The starting design was a nanobody modelled against a DUF6884 domain-containing protein from Bacillales.

Target sequence: MKIALISCTKKKRSYPCAAKEMYESSSLFTKAVAFVEKKGYDDWFILSAKYGLLPKDMVIDPYDVTLNQMKAPEIIAWSEKVFQQLKAIHPTEVDFFAGKKYRHYLIPMLESQGIRCRVPLQGMKIGEQLEFYNKALNEIHS

Starting nanobody: QVQLVESGGGLVQAEGSLRLSCLVSGDISGVILMGWYRQAPGKQREFVARILSSGKTKYADSVRGRFTISKDNSKKTLYLQMGSLQPEDTAVYYCRLVSWGEYWGQGTQVTVSS

Computed backbone of the complex, before any changes:
């Protein structure tokens, strides 16, 4: 089972909605979702600072917790919780569309269990990622 | 504050069938997956099957093709349909729910006689 993980964003809707809709004001998030849905992953999830591993269709309330406000011990604790949630899914491969704080501690934990992890856009700045998604989505649609 | 109650266990002859149910009560917001585990006497608890909130399933190799996991969201119930049962399937079967926390049922005994 190959899955994709997309990190949440700071910009959130002001009312309860499905998790995939909560972050739709972010162009980076919406393009990542569109790309992931075209690439044929078996499933995808949101990495949420508040909820950990978050199913895309779950209705959630808006929140203002972010990993950017957390220190390393808190990020490690969050990563350990998400790691346990992912183990219960039993994935074989995980692709990250997520910032470094969301993946830095989590990837070694997953790899210790034989789960293959990739960061397809590793090393790209935000503008380069947006350009990548724009090009890839135009090629898929055209 | 989630409670899981299994039912449907019992004594069955080899090659027989059983259907296990797991009724979920309490707040089910945040459910990522549900699953079945089993523990035979003197052995470690082992994975049997799980179903994601999306409906995607996974089975242990030892039960694939014989067991089917399913759920009914309207009844808050998880099912395990077990077919072609063998004596080695004898175990206590546990329902599991994973959300922000982890929850287990009390278990239901399945005994397969030759």
């Amino acid at each position: 089972m190959k899955i994709a993980l997309i990190s949440c964003t700071k910009k959130k809707r002001s009312y309860p909605c499905a998790a995939k809709e909560m972050y739709e004001s972010s162009s980076l998030f919406t393009k990542a979702v569109a790309f992931v849905e075209k690439k044929g992953y078996d499933d995808w999830f949101i990495l949420s600072a508040k909820y950990g591993l978050l199913p895309k269709d779950m209705v959630i309330d808006p929140y203002d917790v972010t990993l950017n406000q957390m220190k390393a011990p808190e990020i490690i604790a969050w990563s350990e919780k998400v790691f346990q949630q992912l183990k219960a899914i039993h994935p074989t491969e995980v692709d990250f569309f997520a910032g470094k704080k969301y993946r830095h501690y989590l990837i070694p934990m997953l790899e210790s269990q034989g789960i293959r992890c990739r960061v397809p856009l590793q090393g790209m700045k935000i503008g380069e990622q947006l350009e990548f998604y724009n090009k890839a989505l135009n090629e898929i649609h055209s | 504050q989630v409670q899981l109650v299994e039912s449907g266990g019992g004594l069955v002859q080899a090659e027989g069938s059983l259907r296990l149910s797991c009724l979920v009560s309490g707040d089910i917001s945040g459910v990522i997956l549900m699953g079945w585990y089993r523990q035979a006497p003197g052995k470690q608890r082992e994975f049997v099957a799980r179903i994601l909130s999306s409906g995607k399933t996974k089975y242990a190799d030892s039960v694939r093709g014989r067991f089917t996991i399913s759920k009914d969201n309207s009844k808050k119930t998880l099912y395990l349909q077990m077919g072609s049962l063998q004596p080695e399937d004898t175990a206590v079967y546990y329902c599991r729910l994973v959300s922000w926390g982890e929850y287990w049922g009390q278990g239901t005994q399945v005994t397969v006689s030759s």

Numbering runs sequentially along each chain, not by an antibody scheme. The binder's CDR1 lay against target Leu53, Pro55 and the helix carrying Gln85, Ala88 and Ile89, while CDR3 touched target Tyr51 and Gln85. CDR2 reached target Met1, Asp42, Asp43, Ile89 and His90, and framework Phe47 also rested on that histidine. None of these binders was made or tested; all structures and binding effects are predictions.

## Design 1: K58Q

Binder Lys58, in CDR2, packed against target His90 and hydrogen-bonded to its backbone. With K58Q installed, the binder was predicted to be inferior to the starting design, which remained the working design. No reliable pose emerged; lysine's reach or charge may have mattered.

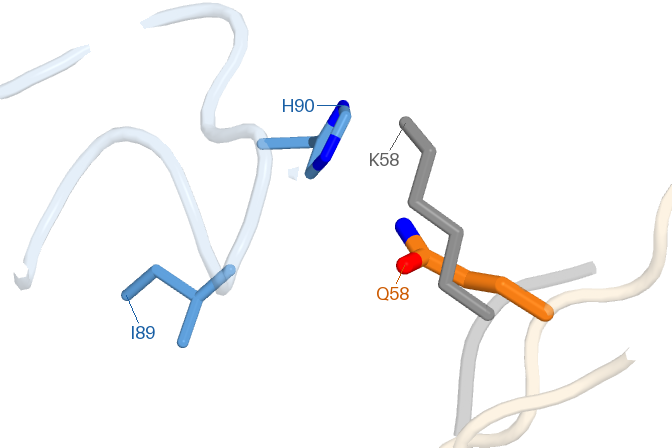
K58Q near target Ile89 and His90, with the old side chain gray, the new one orange and target residues blue. Dashes in these pictures mark polar contacts in a single prediction; the text counts only contacts that most of the models share.

## Design 2: I32H+L33M

In CDR1, Ile32 touched target Leu53, Pro55, Gln85 and Ile89, and Leu33 touched target Ala88 and Ile89. The I32H+L33M variant gave a large gain in predicted affinity and became the working design.

The pose shifted. His32 packed against target Phe45, Leu53 and Pro55 and hydrogen-bonded to the Leu53 backbone, while Met33 kept Ile89. Binder Leu52 gained target Asp42 and Asp43, and binder Ser53 made a backbone hydrogen bond to Asp43. Binder Phe47 and Arg50 let go of target His90 and Ile89, respectively. A ring that both packs and hydrogen-bonds plausibly suited this patch, but neither edit can be credited alone.

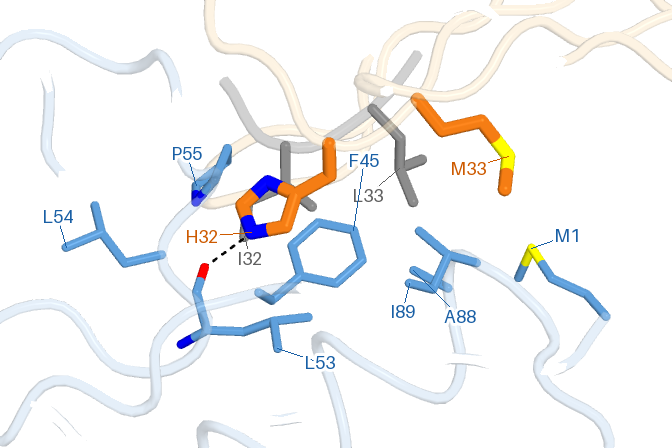
I32H+L33M among target Phe45, Leu53, Pro55, Ala88 and Ile89.

## Design 3: S53H+K56R

In CDR2, Ser53 hydrogen-bonded to target Asp43, while Lys56 formed a salt bridge with target Asp42 and bonded to the Tyr41 backbone. Introduced together, S53H+K56R severely impaired predicted binding and were dropped. The complex could not be placed reliably; either larger side chain might have disrupted this polar network.

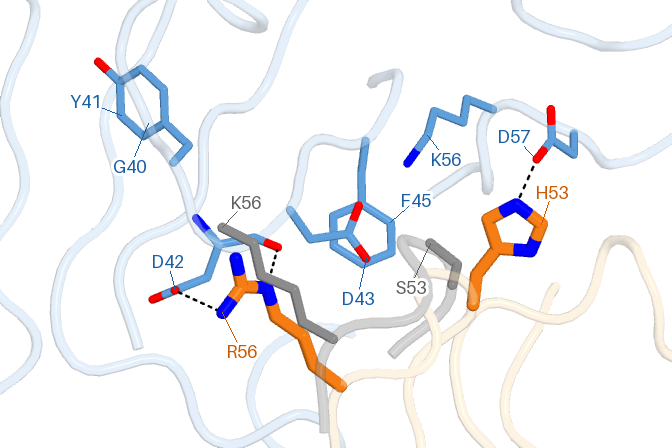
S53H+K56R near target Tyr41, Asp42 and Asp43.

## Design 4: W100V

Trp100, in CDR3, covered target Tyr51, Leu53, Leu54, Pro55, Met58 and Gln85. Set against the working design, W100V was predicted to bind far worse, with no convincing pose. Valine was probably too small to cover this broad, largely hydrophobic patch.

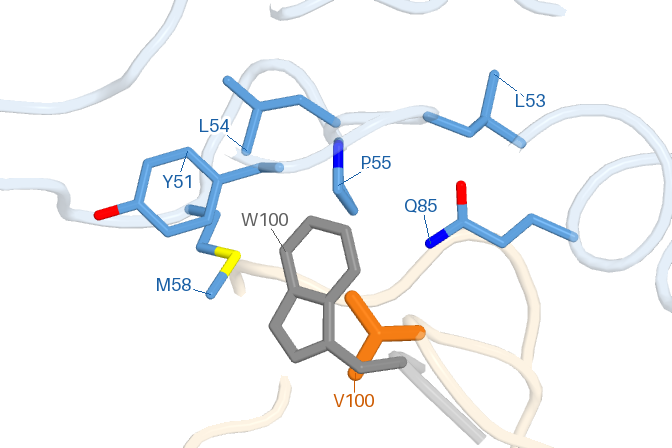
W100V beside target Tyr51, Leu54, Pro55 and Met58.

## Design 5: S53K+V98I

Binder Ser53 engaged target Asp43, and Val98, in CDR3, packed against target Ala88 and Ile89. The modelled affinity of S53K+V98I was much lower than the working design's, and its pose was uncertain. Lysine's charge might suit an aspartate, but added bulk at either position could have outweighed that.

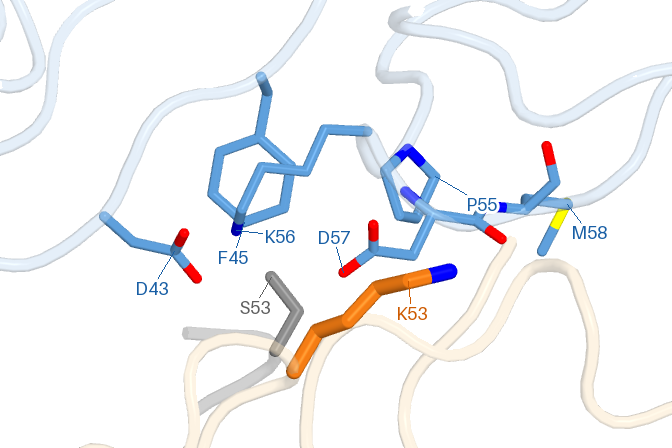
S53K, laid onto the earlier design's pose, near target Asp43 and Phe45.

## Design 6: H32R

Binder His32 sat against target Phe45, Leu53 and Pro55, bonding to the Leu53 backbone. With H32R installed, the binder was predicted to be far inferior, and no dependable pose was found. A long, charged arginine presumably could not replace a compact ring among these nonpolar side chains.

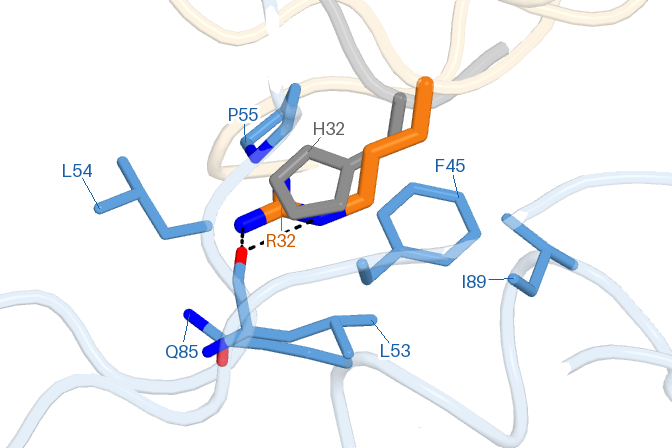
H32R among target Phe45, Leu53 and Pro55.

## Design 7: R50K

Arg50, in CDR2, now only grazed target Met1. R50K brought a gain in predicted affinity and was carried forward. Lys50 merely brushed target Met1 and Ile89, but binder Lys58 gained a salt bridge with target Asp42, while binder Lys56 lost its bond to the target Tyr41 backbone. The benefit may have been indirect, a slimmer side chain letting its neighbours resettle.

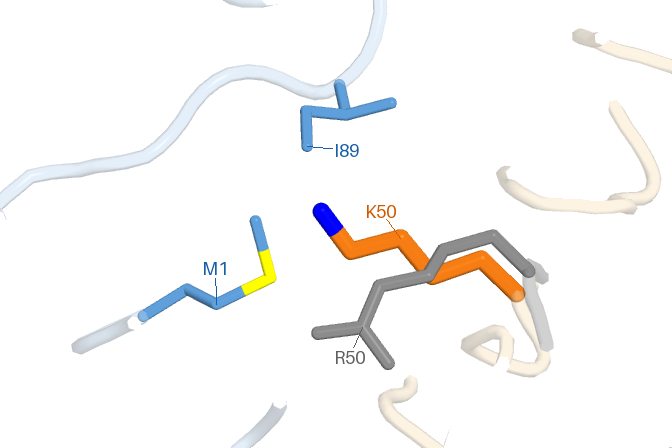
R50K beside target Met1 and Ile89.

## Design 8: G30F

Gly30, in CDR1, made only glancing contact with target Pro55, Asp57 and Met58. Introduced here, G30F sharply impaired predicted binding and left the pose unresolved. There may have been no room for a ring, or the loop may have needed glycine's backbone freedom.

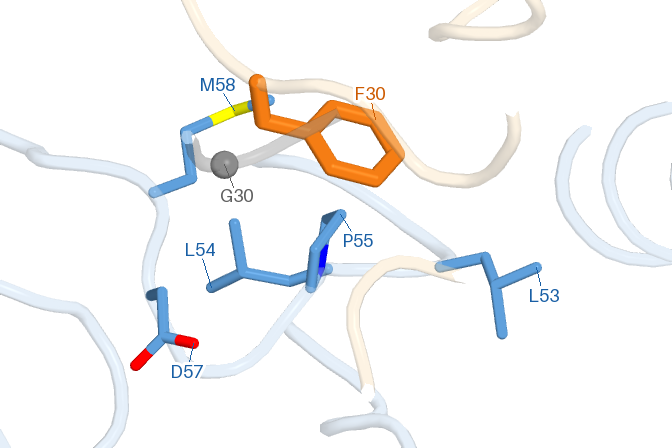
G30F, laid onto the earlier design's pose, near target Pro55, Asp57 and Met58.

## Design 9: S54R+R96Y

Ser54, in CDR2, hydrogen-bonded to target Asp43 and the Asp42 backbone; Arg96, in CDR3, bonded to the target Ala88 backbone. Against the working design, S54R+R96Y was computed to bind far worse, without a trustworthy pose. Both edits put hydrogen bonds at risk, and their effects could not be separated.

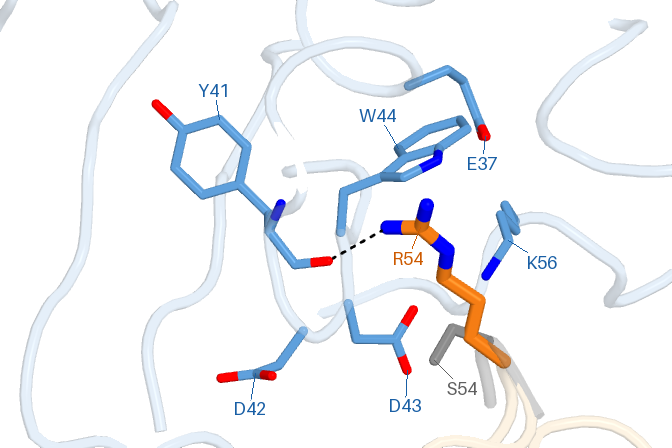
S54R near target Tyr41, Asp42 and Asp43.

## Design 10: S53L+S99T

Binder Ser53 bonded to target Asp43, whereas Ser99, in CDR3, scarcely reached target Met58. The predicted affinity of S53L+S99T was much lower than the working design's, and no clear pose emerged. Losing the hydroxyl beside Asp43 seemed the likelier cause, though threonine may have contributed.

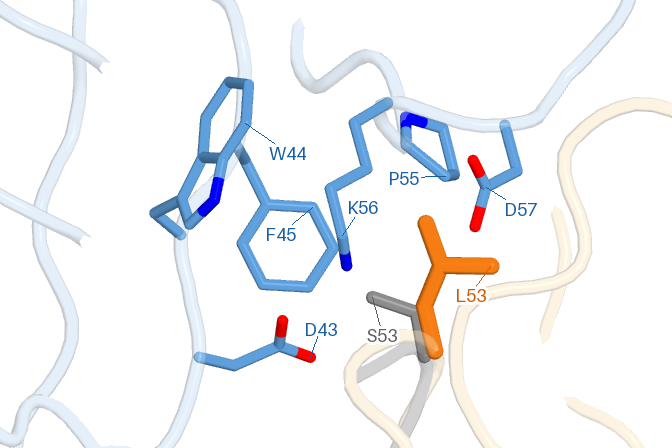
S53L, laid onto the earlier design's pose, near target Asp43 and Phe45.

## Design 11: L52I

Leu52, in CDR2, packed against target Met1, Asp42 and Asp43. With L52I installed, the binder was predicted to be far inferior and could not be positioned reliably. The two residues are isomers, so shape probably mattered: isoleucine branches closer to the backbone and may have crowded the loop.

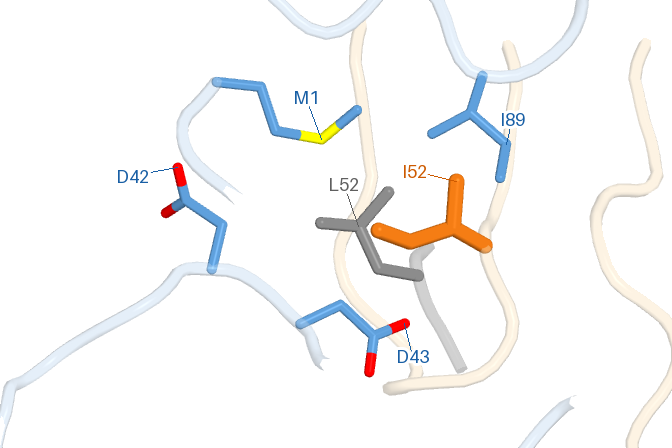
L52I beside target Met1, Asp42 and Asp43.

## Design 12: G30I

Binder Gly30 lay at the edge of target Pro55, Asp57 and Met58. G30I produced a large loss in predicted affinity and no settled pose. Like phenylalanine, isoleucine carries bulk near the backbone, which this spot apparently could not accommodate.

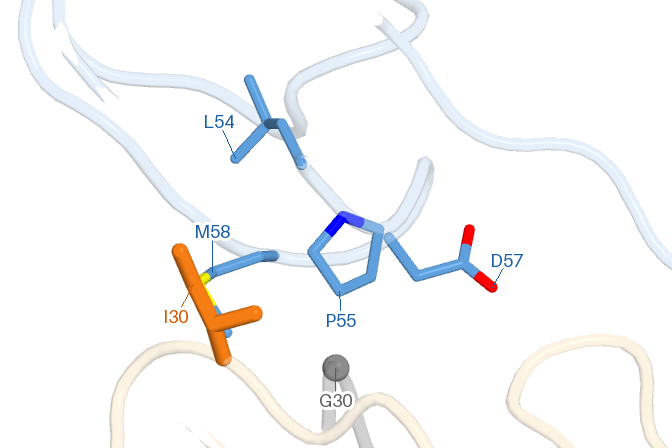
G30I, laid onto the earlier design's pose, near target Pro55, Asp57 and Met58.

## Design 13: G30K

The same glycine, skimming target Pro55, Asp57 and Met58, was changed to lysine. G30K impaired predicted binding. Lys30 did pack against target Asp57 and Met58, so a flexible chain could be accommodated, but those contacts apparently did not repay the loss of glycine.

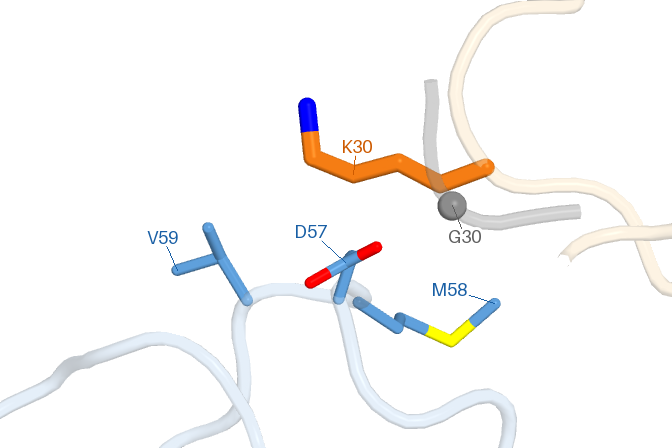
G30K beside target Asp57 and Met58.

## Design 14: G30R

Arginine next replaced binder Gly30 and its faint contacts with target Pro55, Asp57 and Met58. Set against the working design, G30R was predicted to bind less well. Arg30 packed against target Asp57 and Met58, and binder Lys50 gained a hydrogen bond to the target Ile89 backbone. These additions did not explain the loss; glycine's size or flexibility probably counted for more.

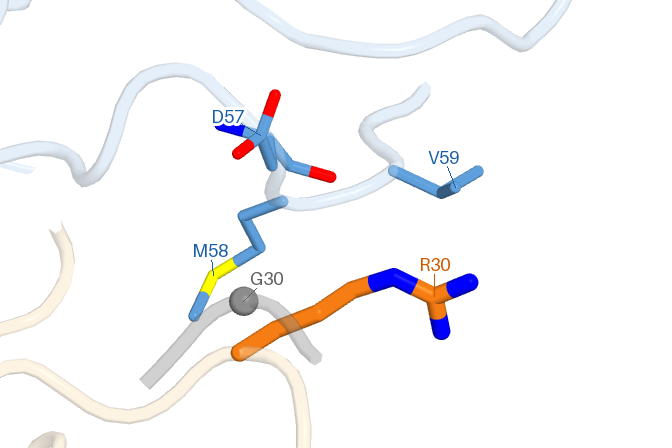
G30R beside target Asp57 and Met58.

## Design 15: W100F

Binder Trp100 now touched target Tyr51, Leu53, Leu54, Met58 and Gln85. The modelled affinity of W100F was higher than the working design's, and the edit was kept. Phe100 gave up target Leu53 and Gln85, retained the others and picked up Pro55, while binder Ser29 settled against target Met58. The smaller ring perhaps fitted more snugly while still providing the coverage valine lacked.

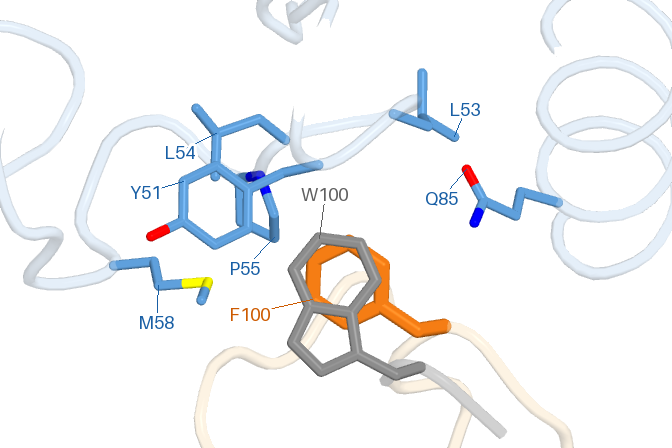
W100F among target Tyr51, Leu54, Pro55 and Met58.

## Design 16: S29D+K50D

Ser29, in CDR1, rested on target Met58, and binder Lys50 lightly touched target Met1 and Ile89. With S29D+K50D installed, the binder was predicted to be about equivalent, so the working design stood. Asp29 kept the Met58 contact, while Asp50 made no lasting one. Binder Met33 gained target Met1, and binder Lys58 lost its salt bridge to target Asp42. Either these features mattered little or their effects cancelled.

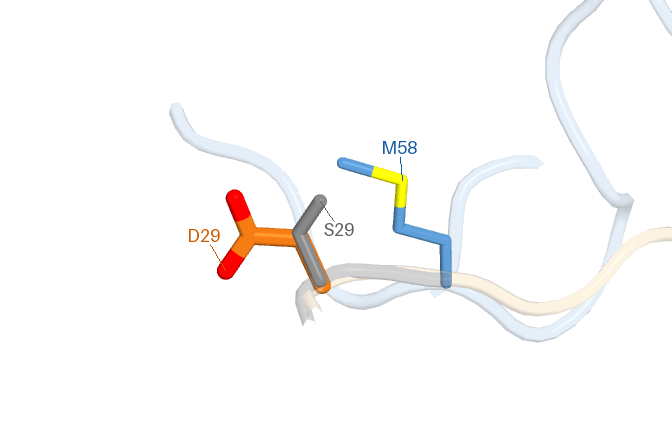
S29D beside target Met58.

## Design 17: S54P

Binder Ser54 hydrogen-bonded to the target Asp42 backbone and, through its own backbone, to Asp43. S54P gave a large loss in predicted affinity, with no credible pose. Proline lacks both the hydroxyl and the backbone NH, so it probably broke these bonds and may have distorted the loop.

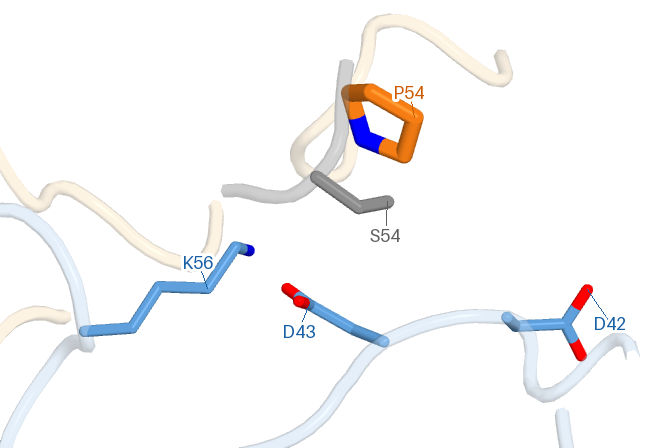
S54P beside target Asp42 and Asp43.

## Design 18: S53D

Binder Ser53 held target Asp43 through both backbone and side chain. Introduced alone, S53D severely impaired predicted binding and left the pose undefined. Charge repulsion was plausible, but every variant replacing this serine fared badly, suggesting a need for its small hydroxyl side chain, although only this one isolated the position.

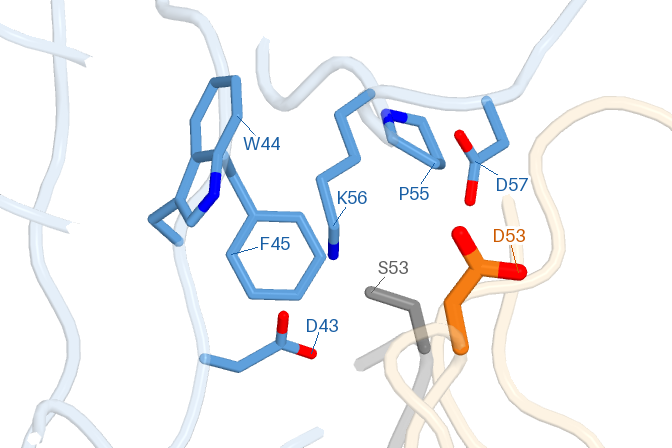
S53D, laid onto the earlier design's pose, near target Asp43 and Phe45.

## What the target wants

The best design overall carried I32H+L33M+R50K+W100F. It was predicted to bind far better than the start, with a confidently modelled interface.

Final nanobody: QVQLVESGGGLVQAEGSLRLSCLVSGDISGVHMMGWYRQAPGKQREFVAKILSSGKTKYADSVRGRFTISKDNSKKTLYLQMGSLQPEDTAVYYCRLVSFGEYWGQGTQVTVSS

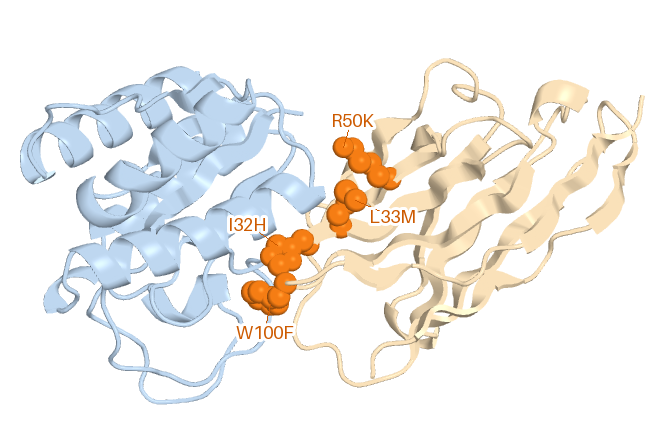
The final complex, with the target pale blue, the binder pale orange and side chains differing from the start as orange spheres.

The predictions favored compact rings on the target's hydrophobic surface: binder His32 against Phe45, Leu53 and Pro55, and binder Phe100 against Tyr51, Leu54, Pro55 and Met58. Tryptophan served less well at position 100, and valine poorly. Binder Met33, Arg96 and Val98 held the target helix at Ala88 and Ile89, though none was changed alone.

At target Asp42 and Asp43, the predictions favored a closely fitted CDR2, with Leu52 for packing, Ser53 and Ser54 for hydrogen bonds, and Lys56 and Lys58 for salt bridges. Lysine was preferred to arginine at binder position 50, although positions 29 and 50 together tolerated aspartate. The predictions argued against replacing binder Gly30, putting arginine at 32 or isoleucine at 52, and introducing bulk, negative charge or proline at the CDR2 serines.